# A nanobody against the molybdopterin synthase sulfur carrier subunit

A helical face rich in alanine offers a binder few side chains to grip, and charged residues around it must be paired or left in contact with water. This was the chemical problem posed by a site on the molybdopterin synthase sulfur carrier subunit from Rhodanobacteraceae, where such a face adjoined polar loops and a methionine. All structures and binding effects described here were predicted by computation, and none was measured in the laboratory.

Target sequence: MIHVHLRYFASFAEATGRDAETLMIDHQDGAALFATLSARFQFRMPMARVRLAVNDHFVDWTHRLQDGDHVVFIPPVSGG

Starting nanobody: EVQLVESGGGLVQAGGSLRLSCVASGIDISTAYVAWYRQPPGNERDWVATILGDTERYADSVKGRFTVSRDNAKNTLYLQMNSLEPEDTATYYCWDSEYNIWGQGTLVTVSS

Here is the predicted structure of the unmutated complex.
């Protein structure tokens, strides 16, 4: 088990009803975590349109999460 | 429209094997991040296995017993489950990252 620290923005904050949380999860990559949270909170954003940031760096969705990681799902930015 | 349909579940004795299938429509699984999950009775949905390109990853509880694969010509994801244990009893789902959709699930029951 590892602890990860999530921050939620925009539609993700709306779906979860919170700005942040700490979760205890099994070892998994970022995509597995996204799917689990999508099932739990009914995220509507497809993962392919979201970027994953871990500890302030963009990473691939196959990035293996480590204990203490700070995880952010970043939705696409619409230009004006 | 995008659809995932799981099949191949059933009743099997401990030590047995099953192969699950997930047929995809409206997406191309050869380029998608796709995964198997399972939901044991009374529990939350747990990650089982993932395939993207040539990369396969497995939950620790199934490593060495389960193998994920795909057949791009049939647009189908497979989960080969060997050495099944009663603890593997669950509804098994496939999931697609491109559209963030789930199939309806296929029930696997492992009796001792």
């Amino acid at each position: 088990m590892i602890h990860v620290h999530l921050r939620y923005f925009a539609s993700f904050a709306e779906a979860t009803g919170r700005d942040a949380e700490t979760l205890m999860i099994d070892h998994q990559d970022g995509a597995a975590l996204f799917a689990t949270l999508s099932a739990r909170f009914q995220f509507r954003m497809p993962m392919a349109r979201v970027r994953l940031a871990v500890n302030d760096h963009f990473v691939d969705w196959t990035h293996r999460l480590q204990d203490g990681d700070h995880v952010v799902f970043i939705p696409p930015v619409s230009g004006g | 429209e995008v659809q995932l349909v799981e099949s191949g579940g059933g009743l099997v004795q401990a030590g047995g094997s099953l192969r699950l299938s997930c047929v995809a429509s409206g997406i191309d699984i050869s380029t998608a991040y796709v995964a198997w999950y399972r939901q044991p009775p009374g529990n939350e949905r747990d990650w089982v296995a993932t395939i993207l390109g040539d990369t396969e990853r497995y939950a620790d509880s199934v490593k060495g017993r389960f193998t994920v694969s795909r057949d791009n010509a049939k647009n189908t994801l497979y989960l080969q489950m060997n050495s099944l244990e009663p603890e593997d009893t669950a509804t098994y789902y496939c999931w697609d990252s491109e559209y963030n959709i789930w199939g309806q699930g296929t029930l696997v029951t492992v009796s001792s």

Residues were numbered sequentially along each chain, without an antibody numbering scheme. In the starting model, the nanobody's framework residues Tyr37, Trp47 and Trp102 covered the target helix around Ala32, Ala35 and Ala39, while framework Glu44 paired with target Arg40. The binding loops CDR1 and CDR2 faced target Asp29 and Thr62, and CDR3 lay near target Met47. Each trial made one change to the template, meaning the best design up to that point, and was judged against it.

## The margins of the binding loops

In the first trial, the Tyr99Pro variant had a far lower predicted affinity than the starting design. The tyrosine, in CDR3, had only grazed target Pro46, yet with proline no reliable placement of the nanobody emerged. So slight a contact did not explain the loss. The tyrosine may have supported the shape of the loop, which proline would also have restricted.

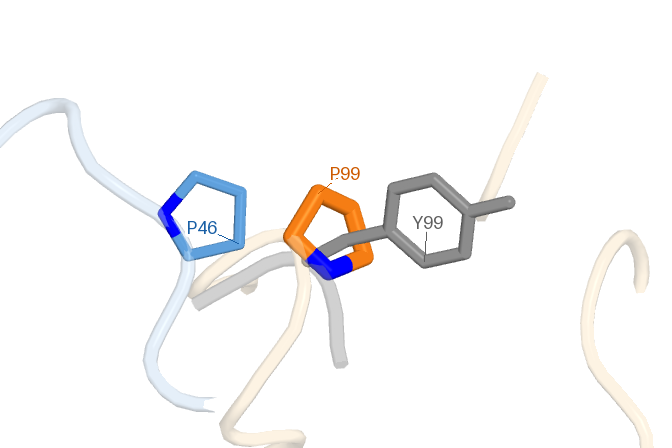
Tyr99Pro laid onto the template's pose near target Pro46, with the old side chain in gray, the new one in orange and target residues in blue. Each close-up shows one of several predicted models, with close polar atoms joined by dashes; a bond that most other predictions lack is treated as absent in the text.

The sequence containing Thr55Glu was predicted to bind more tightly, and it became the template. Neither threonine nor glutamate at this CDR2 position held a steady contact with the target. Elsewhere, framework Arg45 gained a backbone hydrogen bond to target Thr36 and packed against Ala39. The benefit may therefore have been indirect, perhaps a small shift in how the nanobody sat on the helix.

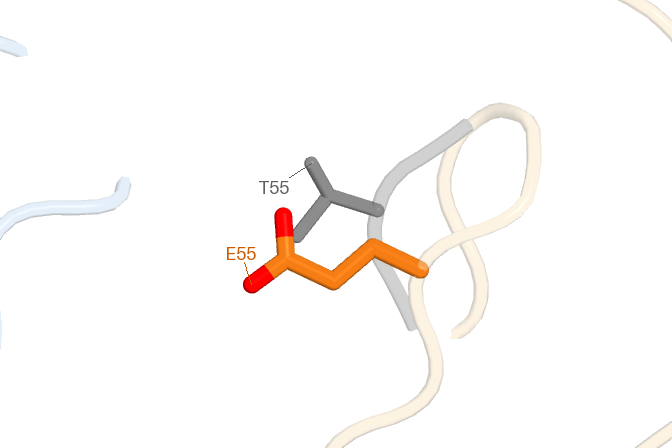
Thr55Glu, with no target residue close enough to be drawn.

Evaluation of Gly53Asp suggested poorer binding, and the change was discarded. This CDR2 position made no stable contact before or after, but hydrogen bonds were lost from binder Arg45 to target Thr36 and from binder Asp60 to target His27. Glycine allows backbone angles that other residues adopt less easily, so aspartate may have strained the loop.

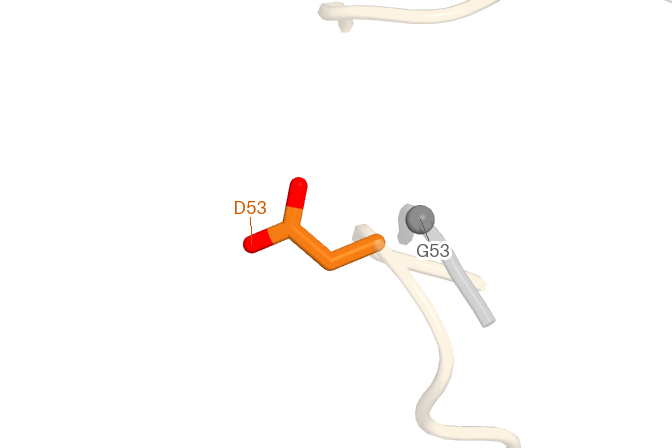
Gly53Asp, shown without target residues because none lies nearby.

For Thr31Asp, the prediction was essentially no effect on binding, and the template was retained. Neither side chain at this CDR1 position engaged the target steadily, which was consistent with tolerance of the added charge. A backbone hydrogen bond from binder Asp60 to target Asp26 disappeared at no evident cost.

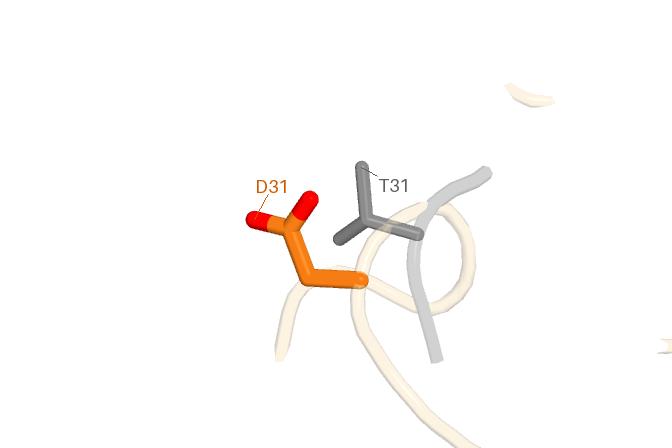
Thr31Asp, with no target residue within drawing distance.

## The surfaces facing Asp29 and Met47

When Arg57Lys was modeled, the complex was greatly destabilized. In the template, this CDR2 arginine formed a salt bridge with target Asp29, hydrogen bonded to the backbone of Thr62, and packed against Thr62 and the like-charged Arg64. Lysine preserved the positive charge but gave no dependable binding geometry. Its amino group probably could not replace the broad, flat guanidinium group, which can donate hydrogen bonds in several directions while lying against a neighbor.

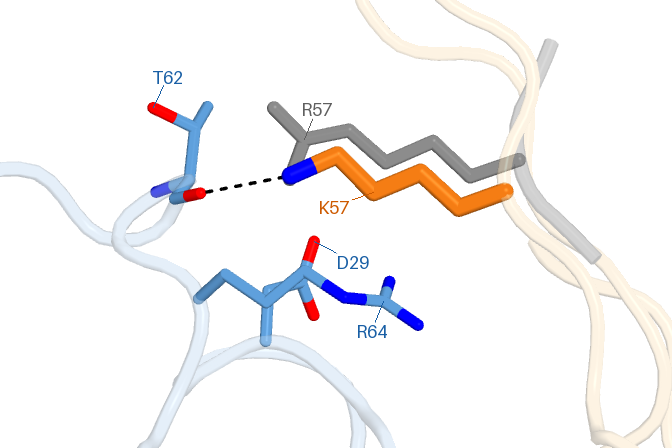
Arg57Lys beside target Asp29, Thr62 and Arg64.

The computed outcome of Ser97Asn was a severe destabilization of the complex. Ser97, in CDR3, rested against target Met47, and in the starting model their backbones had also shared a hydrogen bond. With asparagine, the nanobody could not be positioned with confidence. Such a close approach may have left little room for a larger side chain.

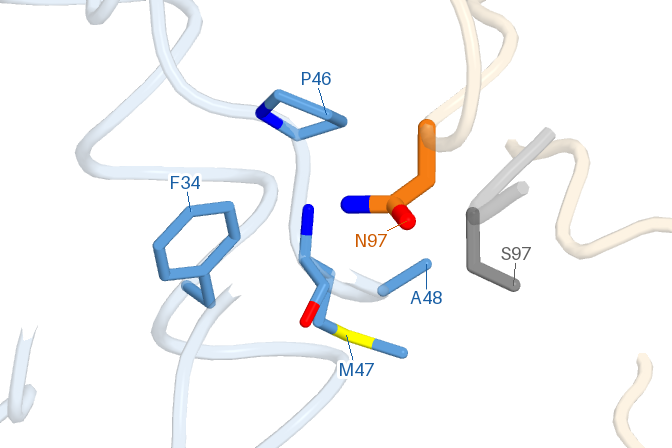
Ser97Asn among target Phe34, Pro46, Met47 and Ala48.

The Thr50Ser variant had a higher predicted affinity and was carried forward together with Glu55. The change removed a methyl group from a CDR2 position where neither residue maintained contact with the target. Binder Trp95 gained packing against target Met47, while the hydrogen bonds from binder Arg45 to target Thr36 and from binder Asp60 to target His27 were lost. The smaller residue may have let its neighbors settle differently, but these mixed effects did not clearly account for the gain.

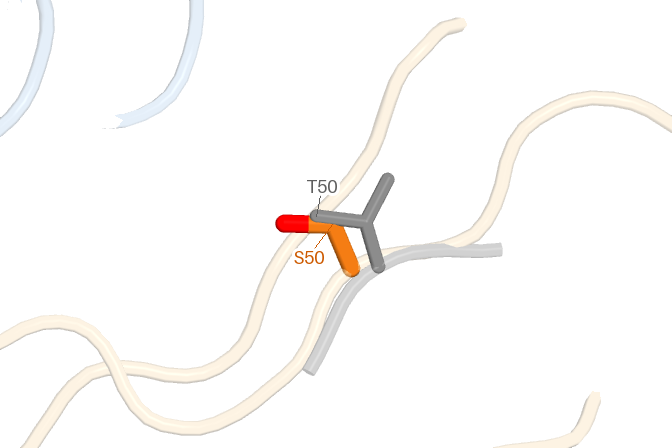
Thr50Ser, with no target residue near enough to appear.

The sequence containing Ser97Tyr was expected to bind far more loosely. Where serine had fitted against target Met47, tyrosine produced no credible complex. Aromatic rings often pack well on methionine, but a ring and an amide had now both fared badly here. The simplest inference was that both were too large.

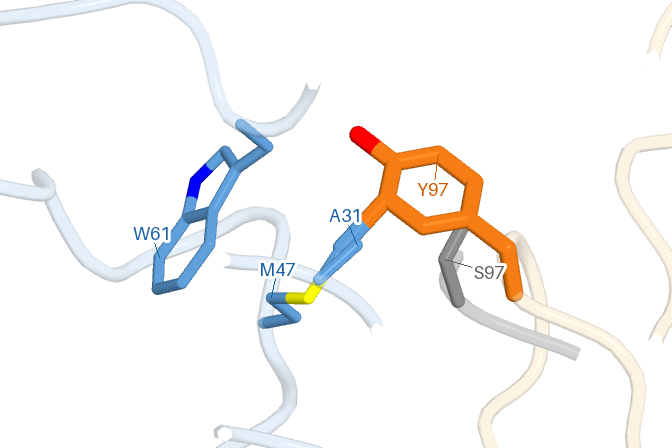
Ser97Tyr with target Ala31, Met47 and Trp61.

## CDR1 and CDR2 around Thr62

Assessment of Tyr33Trp suggested much poorer binding. The CDR1 tyrosine hydrogen bonded to target Asp29 and packed against Asp29, Ala31 and Thr62, whereas the tryptophan variant had no trustworthy pose. Tryptophan is aromatic and can donate a hydrogen bond, but its ring is wider and its donor points elsewhere. It probably could not satisfy the packing and the aspartate together.

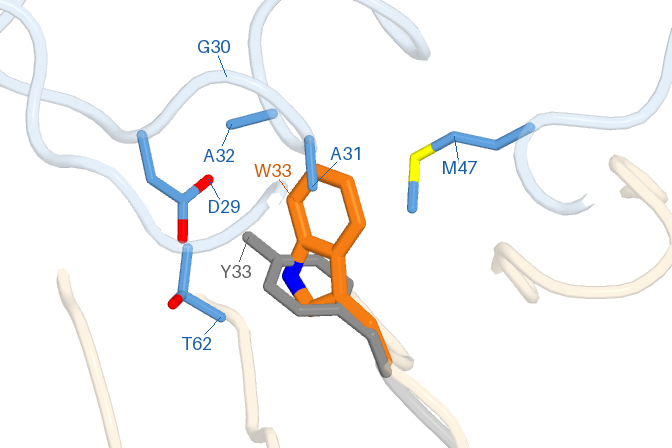
Tyr33Trp laid onto the template's pose near target Asp29, Ala31, Met47 and Thr62.

Leu52Gln was predicted to leave binding about the same and was not kept. Leucine and glutamine at this CDR2 position each only brushed target Thr62. Binder Asp60 regained its hydrogen bond to target His27, and binder Trp95 lost its packing on target Met47. With so little contact at position 52, the added polarity appeared to matter little.

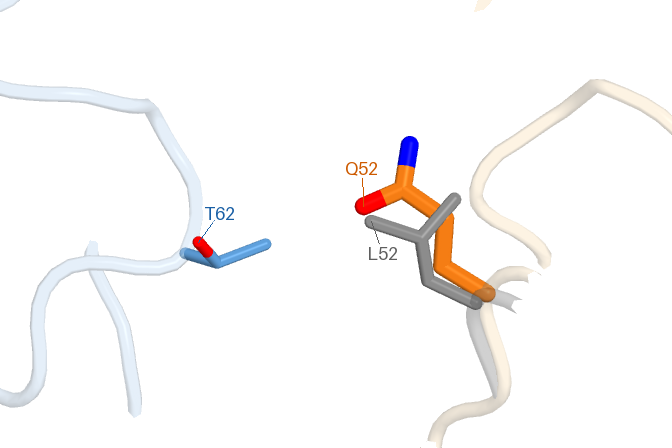
Leu52Gln next to target Thr62.

Modeling Tyr33His gave a strongly destabilized complex, for which no arrangement was convincing. Histidine retained a ring and the capacity to hydrogen bond, but it is shorter than tyrosine. It may have been unable to reach target Asp29 while also covering Ala31 and Thr62.

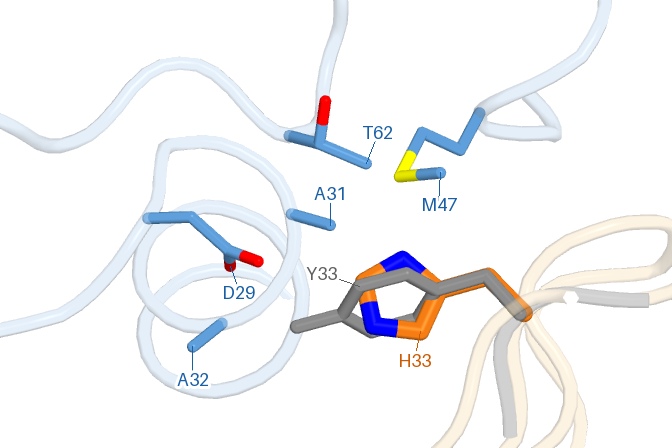
Tyr33His with target Asp29, Ala31, Ala32, Met47 and Thr62.

The predicted outcome of Leu52Phe was a more stable complex, and the change joined Ser50 and Glu55 in the template. Phenylalanine packed against target Thr62, which leucine had scarcely reached, although binder Trp95 again lost its contact with target Met47. A larger, flat ring plausibly closed a gap that neither leucine nor glutamine could fill.

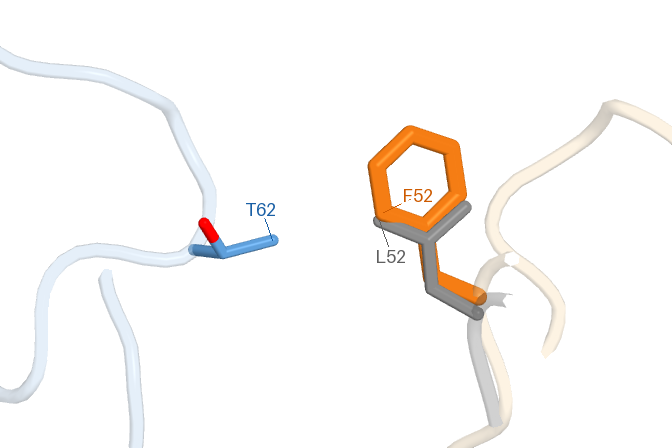
Leu52Phe beside target Thr62.

The Tyr33Met variant fell far below the template in predicted affinity and yielded no reliable pose. Methionine offered a flexible hydrophobic chain, but had neither a ring to lay against target Ala31 and Thr62 nor a hydroxyl for Asp29. Together with the tryptophan and histidine results, this suggested that the site depended on tyrosine's particular combination of shape and donor position.

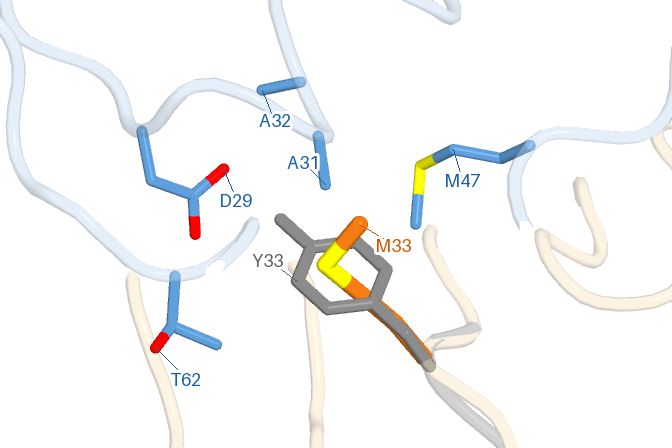
Tyr33Met superimposed on the template's pose near target Asp29, Ala31, Met47 and Thr62.

## The loops along the flanks of the helix

The sequence containing Tyr99Leu was computed to bind much more weakly. The tyrosine still made only a glancing contact with target Pro46, and leucine left the docking uncertain. Because leucine lacks proline's backbone restriction, that restriction could not explain both results. The tyrosine itself seemed to matter, perhaps in organizing CDR3, although its target contacts did not show why.

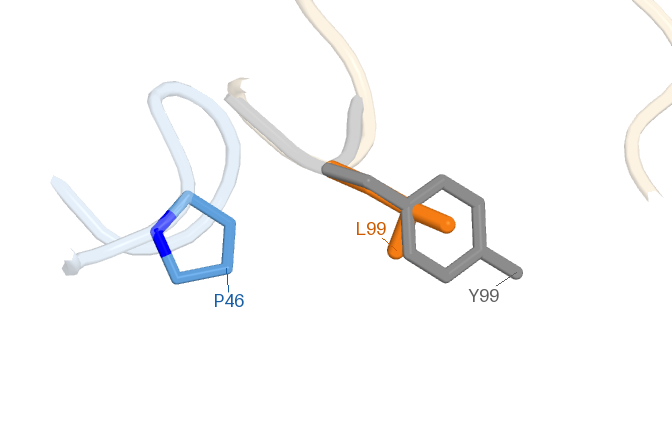
Tyr99Leu placed on the template's pose beside target Pro46.

Evaluating Thr31Asp again, now in the presence of Ser50 and Phe52, suggested unchanged binding. Position 31 remained without a steady partner, and new packing between binder Trp95 and target Phe34 brought no clear advantage. Threonine was retained.

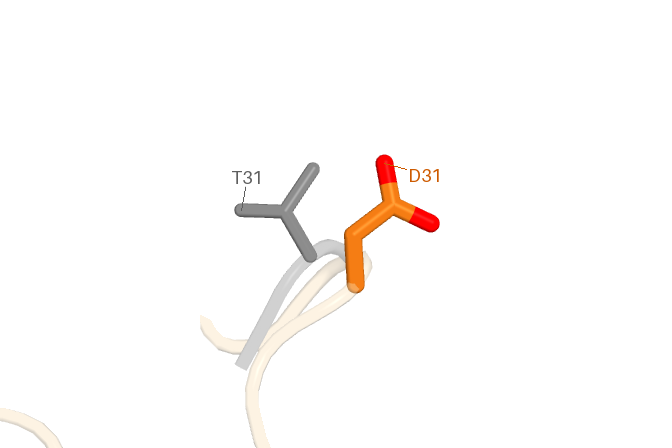
Thr31Asp in the later template, with no target residue close enough to be drawn.

For Ala32Ser, the prediction was no appreciable change in binding, and the template stood. Although this CDR1 residue adjoined binder Tyr33, neither alanine nor serine made a lasting contact with the target. The small added hydroxyl was apparently accommodated without benefit.

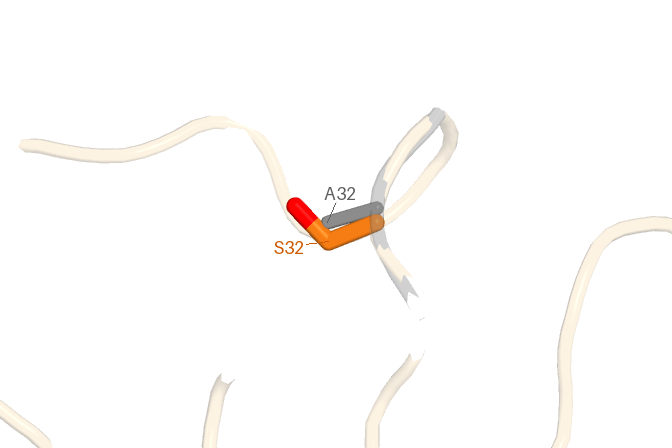
Ala32Ser, with no target residue in range.

When Arg57Glu was modeled, the complex was severely destabilized and no confident orientation was found. Glutamate might have complemented target Arg64, but it put a negative charge where arginine had paired with Asp29, and it could not donate a hydrogen bond to the Thr62 backbone. Since lysine had also fared poorly, the position appeared to need arginine's geometry as well as its charge.

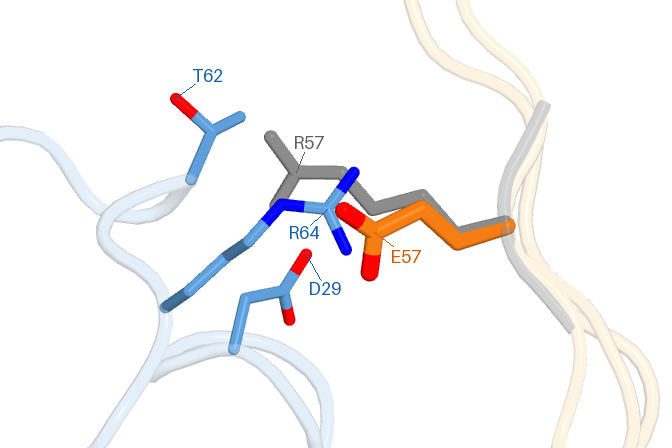
Arg57Glu laid onto the template's pose among target Asp29, Thr62 and Arg64.

The computed outcome of Asn100Ile was a large loss of stability for the complex. This CDR3 asparagine hydrogen bonded to target Ser38 and to the backbone of Phe43 and Met45, whereas the isoleucine variant had no well-defined binding mode. A branched hydrocarbon cannot make these bonds, and it probably would have covered the target's polar groups without satisfying them.

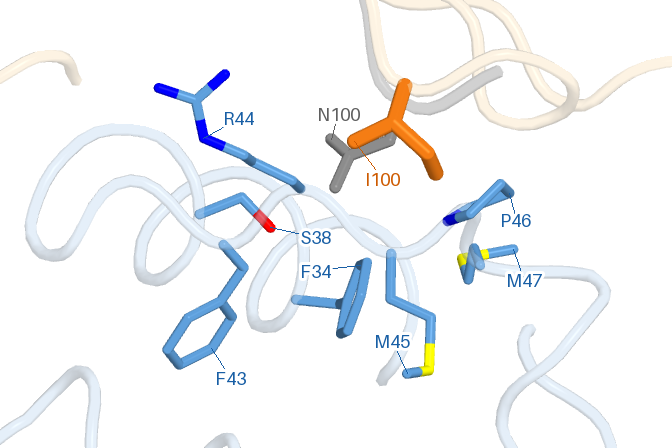
Asn100Ile overlaid on the template's pose near target Ser38, Phe43, Met45 and Met47.

## What the site favored

The best design was Thr50Ser/Leu52Phe/Thr55Glu. It was predicted to bind far better than the starting nanobody, although its modeled interface carried only moderate confidence. In this model, binder Glu55 formed a salt bridge with target Arg64. That pairing suited the charge of the loop, but it had not been evident when the change was introduced and so could not be assumed to explain the original gain.

Final sequence: EVQLVESGGGLVQAGGSLRLSCVASGIDISTAYVAWYRQPPGNERDWVASIFGDEERYADSVKGRFTVSRDNAKNTLYLQMNSLEPEDTATYYCWDSEYNIWGQGTLVTVSS

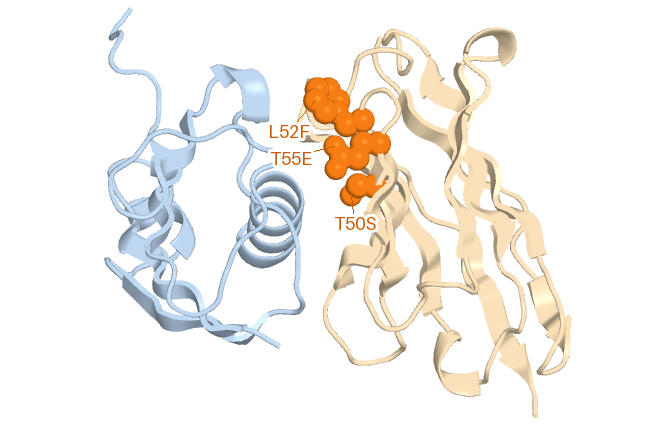
The whole final complex, with the target in pale blue, the binder in pale orange and the side chains that differ from the start as orange spheres.

The predictions favored a binder that met target Asp29 and Thr62 with tyrosine at position 33 and arginine at 57, supplemented by an aromatic ring at 52 and an acidic residue at 55. In CDR3, they favored a small serine at 97 against target Met47, tyrosine at 99, and asparagine at 100 to bond with target Ser38 and the nearby backbone. Serine was preferred to threonine at 50, and glycine to aspartate at 53, while the changes tried at 31 and 32 were neutral. Binder Tyr37, Trp47, Trp95 and Trp102 covered the alanine-rich helix and Glu44 paired with target Arg40, although these positions were never varied. The changes that the predictions most strongly disfavored were enlarging residue 97, removing the polar amide at 100, and replacing Tyr33, Arg57 or Tyr99, even, at 33 and 57, with a close chemical relative.